The target was 3-demethylubiquinone-9 3-methyltransferase from Rhodobacterales.

Target sequence: MPMSKVATCLWFEKEGLEAARFYCALIPESEIAEPERFDNMLTGEVDAVLVIDFTLGGAPFQILQAGPHQAHTDMVSISVTTEDQAETDRLWAALTADGGQESQCGWLIDRWGIRWQITLRQLTELTARGDKRRTNAMMQAMMGMTRLDMAALEAAYDAG

Starting minibinder sequence: STPEEQAISNAKDKKHLRLLIQVFRFLLNVLLNSEEKTVESLKDFYTVFIERLRDLIKRTKDPETKAAAQEVLAEAKAEKAAL

Structure prediction before any mutation:
Amino acid sequence: MPMSKVATCLWFEKEGLEAARFYCALIPESEIAEPERFDNMLTGEVDAVLVIDFTLGGAPFQILQAGPHQAHTDMVSISVTTEDQAETDRLWAALTADGGQESQCGWLIDRWGIRWQITLRQLTELTARGDKRRTNAMMQAMMGMTRLDMAALEAAYDAG
Amino acid sequence: STPEEQAISNAKDKKHLRLLIQVFRFLLNVLLNSEEKTVESLKDFYTVFIERLRDLIKRTKDPETKAAAQEVLAEAKAEKAAL
Repeated sequence: MPMSKVATCLWFEKEGLEAARFYCALIPESEIAEPERFDNMLTGEVDAVLVIDFTLGGAPFQILQAGPHQAHTDMVSISVTTEDQAETDRLWAALTADGGQESQCGWLIDRWGIRWQITLRQLTELTARGDKRRTNAMMQAMMGMTRLDMAALEAAYDAG
Repeated sequence: STPEEQAISNAKDKKHLRLLIQVFRFLLNVLLNSEEKTVESLKDFYTVFIERLRDLIKRTKDPETKAAAQEVLAEAKAEKAAL
């Protein structure tokens, strides 16, 4: 794993290695480095801190598992642009499983509290055309969704 | 050990020192912004870091890691003394 100038560090209370492995198995072009352990200098506990470097789709991430902290919020999320509905459905099902939660407009919270946005490349392409009325119609349809349904979004766009 | 085995061991020690410093900086920031910040808690914090640096200095066979860790150790000891 090359060292990057910038990486996103995610604080985990527990299960950081399980999460990193889950994410790297789920997102293409992802790698995980061997985790390392350190003493928790706040508590004095030996080998209680876990550091895991990994990449998601080539982007550098780190999990720092250092015990309890404040919950994650919607202020930061991992945004994924999928290639098609099948990939969207696959990621959605995996990330919302086992205590994850659906949110609105392609947002979800996974079982560790990490926020994700699962969007489709086609949505970006339609928005980029610059047709404000059709884009607005598509956005209104999106407001009624949790997992994005591209066929329904395209139908709303076309009807706008 | 072979030169290849030594190179792998040296790279592992360099990474370990880098991550130890990173963990130190992260947790220090947490402590400094917490209600637990006292002269005593800061001294205890530095004591753990200093001991882990000493352990690495003792065990590493990589001269570059040893020299870098010794510099960080001297800085940490000075900072602790200034508390």

All structures and effects described here were computed, and none was confirmed by experiment.

The replacement Phe45Ala, in helix 2 of the binder, was predicted to be neutral. The phenyl ring had rested against target Met41 and Leu42, which alanine hardly reached. Binder Val23 picked up a contact with target Met41, perhaps offsetting the loss. The starting design remained the parent, the best design so far and the basis for the next variant.

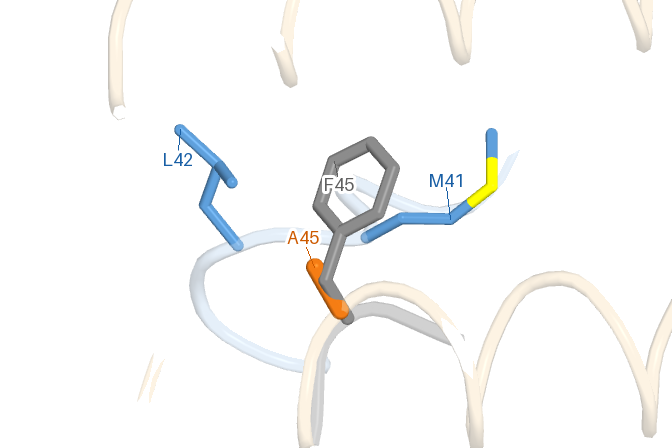
Phe45Ala beside target Met41 and Leu42, with the old side chain in gray, the new one in orange and target residues in blue. Dashes in these pictures mark polar contacts in a single prediction; some don't hold up in repeat predictions, and the text doesn't count them.

Leu19Tyr+Val30Ala, in helix 1, was also predicted to be neutral. Tyr19 kept the leucine's contacts with target Glu36, Phe38 and Val51 and added a hydrogen bond to target Asp53. Ala30 gave up the valine's packing against target Trp11 and only grazed Leu42. A gain may have cancelled a loss, but neither replacement was tried alone, and the pair was not kept.

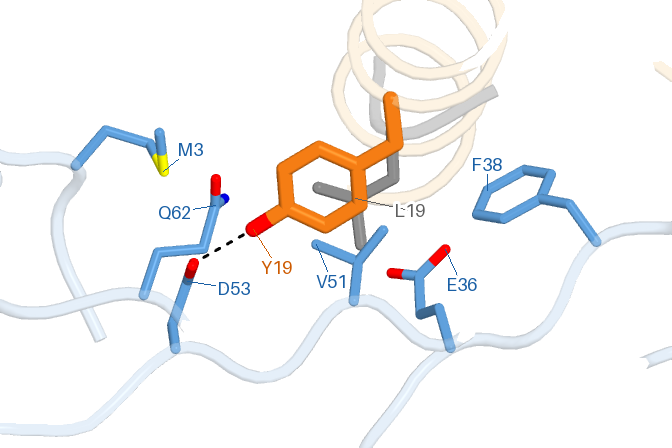
Leu19Tyr with target Met3, Glu36, Phe38, Val51, Asp53 and Gln62.

For Phe49Leu, in helix 2, the predicted effect was neutral. Leucine lay against target Met41 as phenylalanine had, suggesting that this flexible, nonpolar side chain did not need an aromatic partner here. The parent was unchanged.

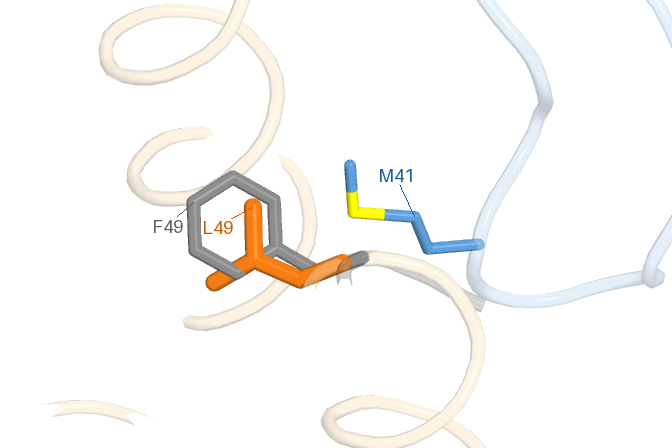
Phe49Leu next to target Met41.

The helix 1 variant Leu31Ala was predicted to be neutral and was not carried forward. Shortening the side chain removed most of its contact with target Leu42. That loop residue also met binder Leu27, Val30 and Phe45 in the parent, which may have made Leu31 dispensable.

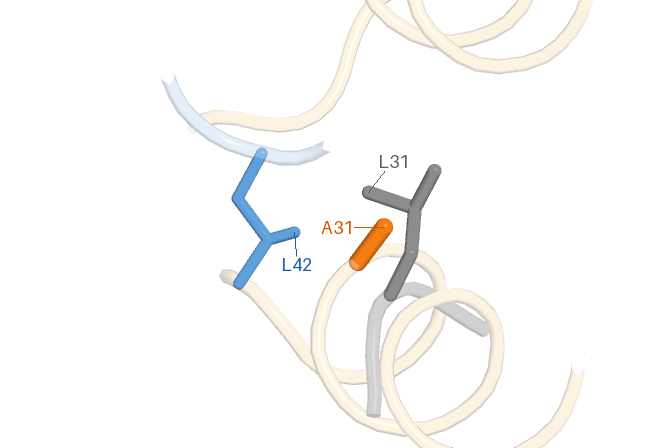
Leu31Ala next to target Leu42.

His16Met+Phe49Leu was predicted to be strongly deleterious. In the parent, His16 of helix 1 formed a hydrogen bond to target Glu36 and leaned on Phe38, while binder Phe49 touched target Met41. The variant could not be placed reliably on the target and was discarded. Since Phe49Leu alone had been neutral, the likelier cause was Met16, whose side chain cannot donate a hydrogen bond, although a joint effect was not excluded.

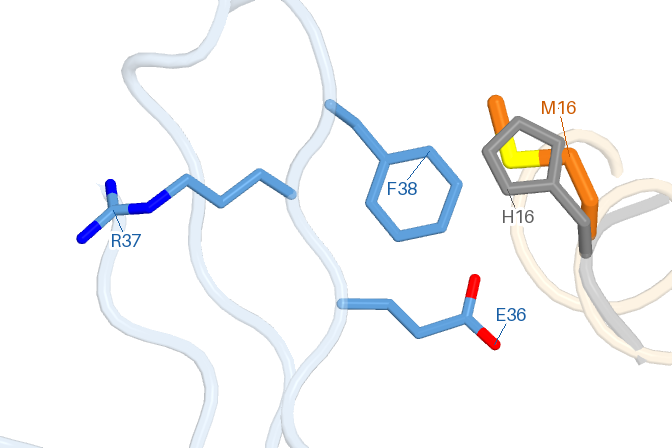
His16Met, superimposed on the parent's pose, with target Glu36, Arg37 and Phe38.

The prediction for Leu20Phe, in helix 1, was strongly deleterious as well. Leu20 had packed against target Phe38, a strand residue also contacted by binder His16, Leu19 and Val23. A larger, rigid ring may not have fitted into this cluster, but no trustworthy model of the complex emerged to show it. Leucine was retained.

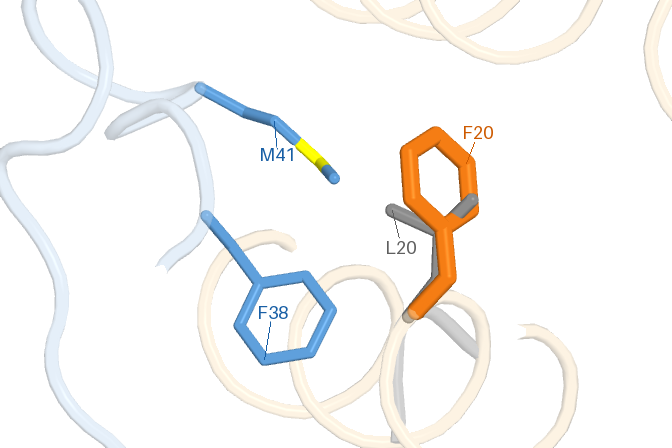
Leu20Phe, superimposed on the parent's pose, with target Phe38 and Met41.

Arg52Asn, in helix 2, was predicted to be neutral. Arginine had packed against target Asp39 and formed a salt bridge with it. The variant was modelled in a different pose, with Asn52 hydrogen-bonded to target Asn136 and Gln140. The comparison therefore said little about asparagine at the original site, and the parent stayed the same.

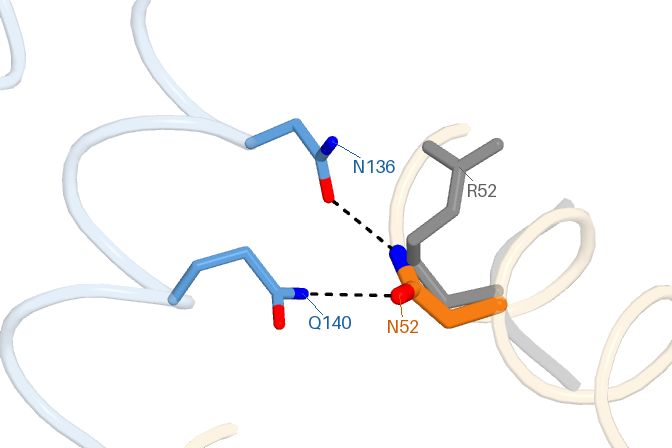
Arg52Asn with target Asn136 and Gln140, the parent binder superimposed on the new pose.

Lys15Arg+Asp55Lys was predicted to be beneficial. Lys15, in helix 1, had only brushed target Ala33, Glu34, Glu36 and Asp53. Arg15 formed salt bridges with target Glu36 and Asp53 and a hydrogen bond to the backbone of Glu34, as suits a broad guanidinium group that can serve several acceptors at once. Position 55, in helix 2, had no lasting target contact before or after, though its charge reversal may have suited the acidic surface. The two contributions were not separated, and this variant became the parent.

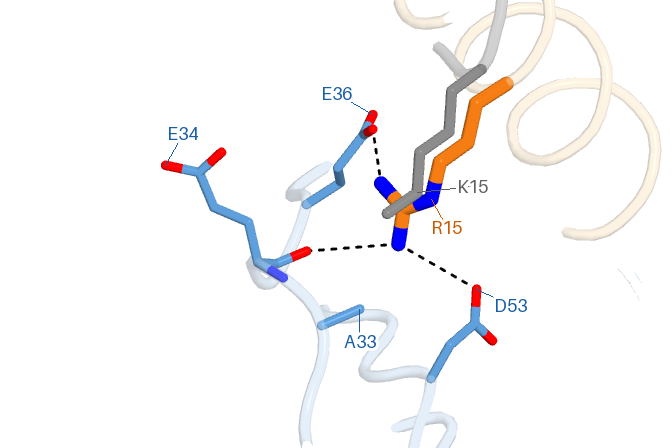
Lys15Arg with target Ala33, Glu34, Glu36 and Asp53.

On this parent, His16Phe was predicted to be deleterious. Phenylalanine preserved the packing against target Phe38 but lost the hydrogen bond to Glu36, and a contact between binder Val23 and target Met41 also disappeared. Together with the Met16 variant, this suggested that nonpolar bulk could not stand in for the polar ring of histidine, which was kept.

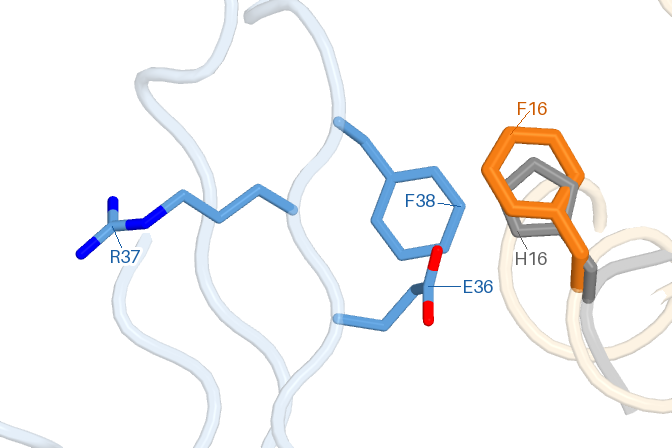
His16Phe with target Glu36, Arg37 and Phe38.

Gln22Asn, in helix 1, had a deleterious predicted effect and was set aside. Glutamine had made a hydrogen bond to target Gln62, whereas asparagine made no persistent contact. Both carry an amide, so the difference probably lay in reach, asparagine being shorter by one methylene group.

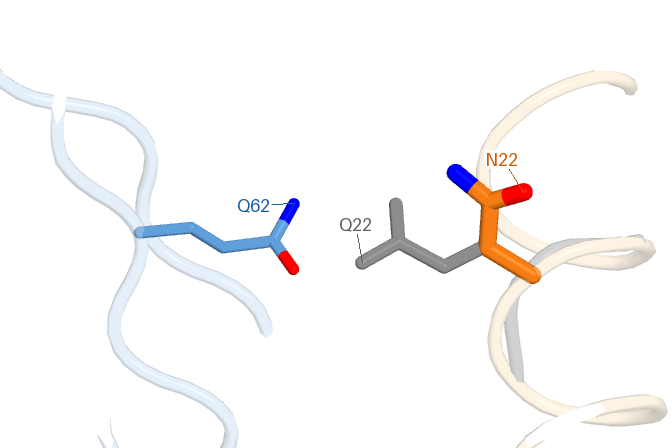
Gln22Asn near target Gln62.

The helix 2 replacement Glu51Arg was predicted to be beneficial. Glutamate had not engaged the target consistently, but arginine formed a salt bridge with target Asp39, while binder Arg52 lost its own bridge to that residue. The aspartate thus changed partners. The gain may have come from better geometry at position 51 or from removing a negative charge near an acidic loop. The variant became the parent.

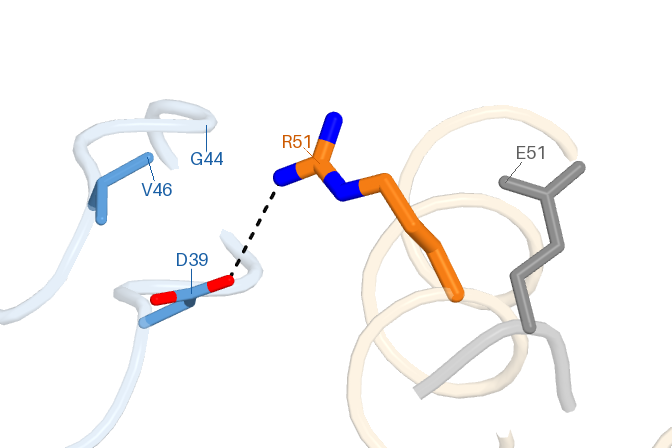
Glu51Arg with target Asp39, Gly44 and Val46.

Val23Phe, in helix 1, was predicted to be strongly deleterious. The compact valine had sat among target Phe38, Met41 and Val49, where there was probably too little room for a phenyl ring. Crowding remained an inference, because the variant had no dependable pose. Valine stayed.

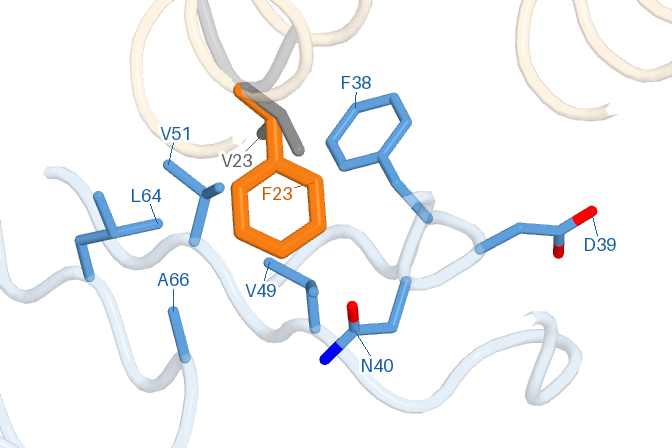
Val23Phe, superimposed on the parent's pose, with target Phe38, Asp39, Asn40, Val49, Val51, Leu64 and Ala66.

Arg52Asn, tried again on the current parent, was predicted to be beneficial and was carried forward. Arg52 by now only packed against target Asp39, and asparagine kept that contact while adding a hydrogen bond to the aspartate's backbone. Elsewhere, binder Lys12 gained a salt bridge to target Glu34, binder Phe26 exchanged target Ala66 for Cys9, and binder Leu27 exchanged target Asn40 and Met41 for Trp11. The same replacement had been neutral when Arg52 supplied the salt bridge. With Arg51 in that role, position 52 was plausibly free to take a short, uncharged side chain.

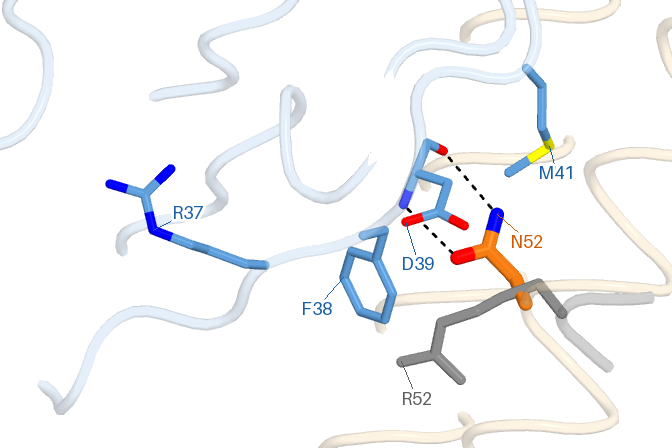
Arg52Asn with target Arg37, Phe38, Asp39 and Met41.

For Ser9Gln, in helix 1, the prediction was neutral. Neither side chain made a sustained contact with the target. The salt bridge from binder Lys12 to target Glu34 vanished at no evident cost, suggesting that it contributed little. The parent kept Ser9.

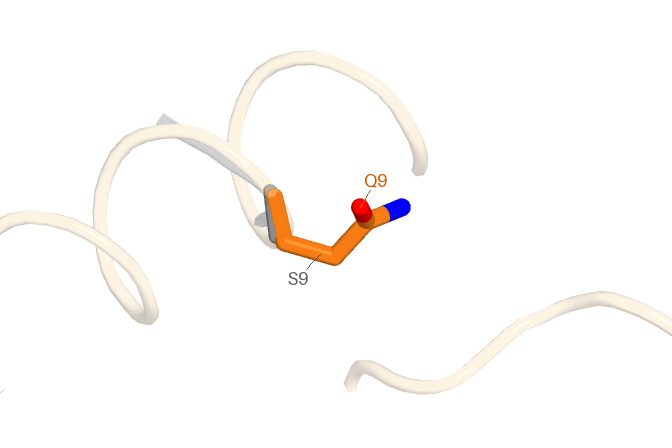
Ser9Gln, with no target residue close enough to be drawn.

Leu19Met+Leu20Phe was predicted to be strongly deleterious and was not adopted. Met19 held on to target Val51 but lost Glu36 and Phe38, while Phe20, like the leucine before it, touched target Phe38. The binder shifted, and its Arg15 lost the links to target Glu36 and the Glu34 backbone. New contacts, including a hydrogen bond from binder His16 to target Asp53, evidently did not compensate. Leu20Phe had been strongly deleterious alone on an earlier parent and could have sufficed here, so the effect of Leu19Met remained unknown.

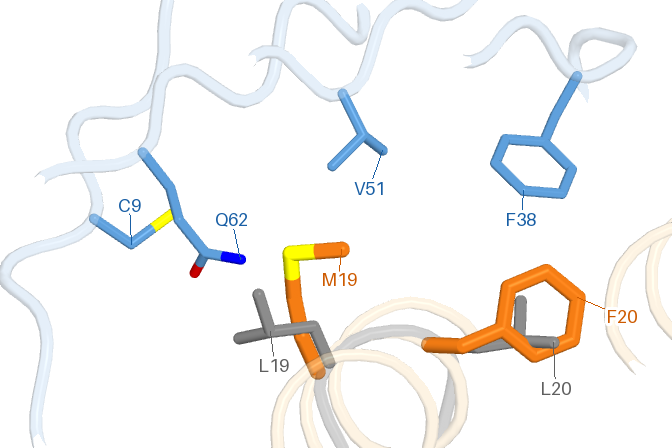
Leu19Met+Leu20Phe with target Cys9, Phe38, Val51 and Gln62, the parent binder superimposed on the new pose.

Phe26Thr, in helix 1, was predicted to be beneficial and was retained. Phenylalanine had contacted target Cys9 and Leu64, and the smaller threonine kept only Leu64. Binder Val48 gained a contact with target Gly44, while binder Lys12 lost its salt bridge to target Glu34. Removing the ring may have let the helices settle differently, but the contacts did not clearly explain the gain.

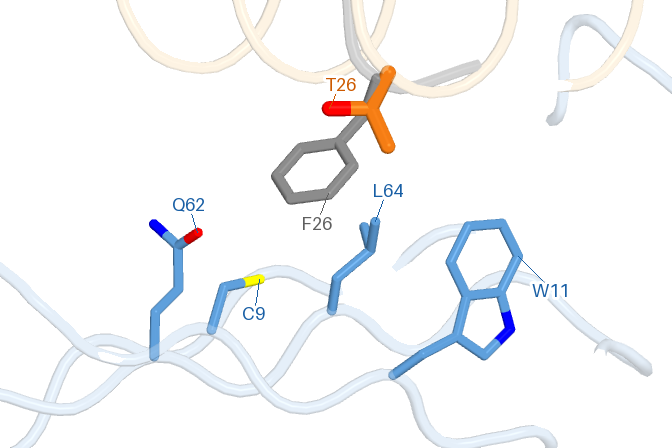
Phe26Thr with target Cys9, Trp11, Gln62 and Leu64.

The best design overall was this variant, which carried Lys15Arg+Phe26Thr+Glu51Arg+Arg52Asn+Asp55Lys. Relative to the start, the combination was predicted to be strongly beneficial, and its interface was modelled with confidence. In it, binder Arg51 and Lys55 both formed salt bridges with target Asp39, and Arg51 also made a hydrogen bond to the backbone of target Gly44.

Final sequence: STPEEQAISNAKDKRHLRLLIQVFRTLLNVLLNSEEKTVESLKDFYTVFIRNLRKLIKRTKDPETKAAAQEVLAEAKAEKAAL

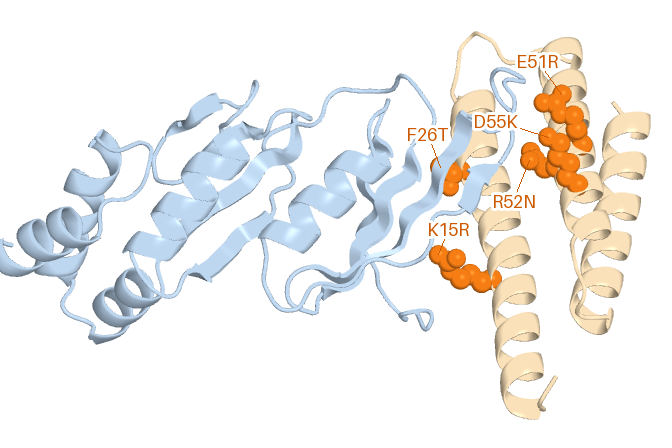
The whole final complex, with the target in pale blue, the binder in pale orange and the side chains that differ from the start as orange spheres.

Against this target, the predictions favored a closely fitted nonpolar core bordered by polar and positive side chains. On helix 1, Leu19, Leu20 and Val23 covered the patch around target Phe38, while binder Leu27 and Val30 met target Trp11 and Leu42. At the border, the favored binder residues were arginine at 15, facing target Glu36 and Asp53; histidine at 16, bonding to target Glu36; and glutamine at 22, long enough to reach target Gln62. Threonine was preferred to phenylalanine at 26. On helix 2, Arg51, Asn52 and Lys55 gathered around target Asp39, although Lys55 was only assessed together with Arg15, and Asn52 helped only in a parent that already held the new positive charges.

Smaller side chains were tolerated in separate variants at binder positions 31, 45 and 49, around target Met41 and Leu42. The predictions argued against phenylalanine at binder positions 20 and 23, a nonpolar residue at 16 and a shorter amide at 22.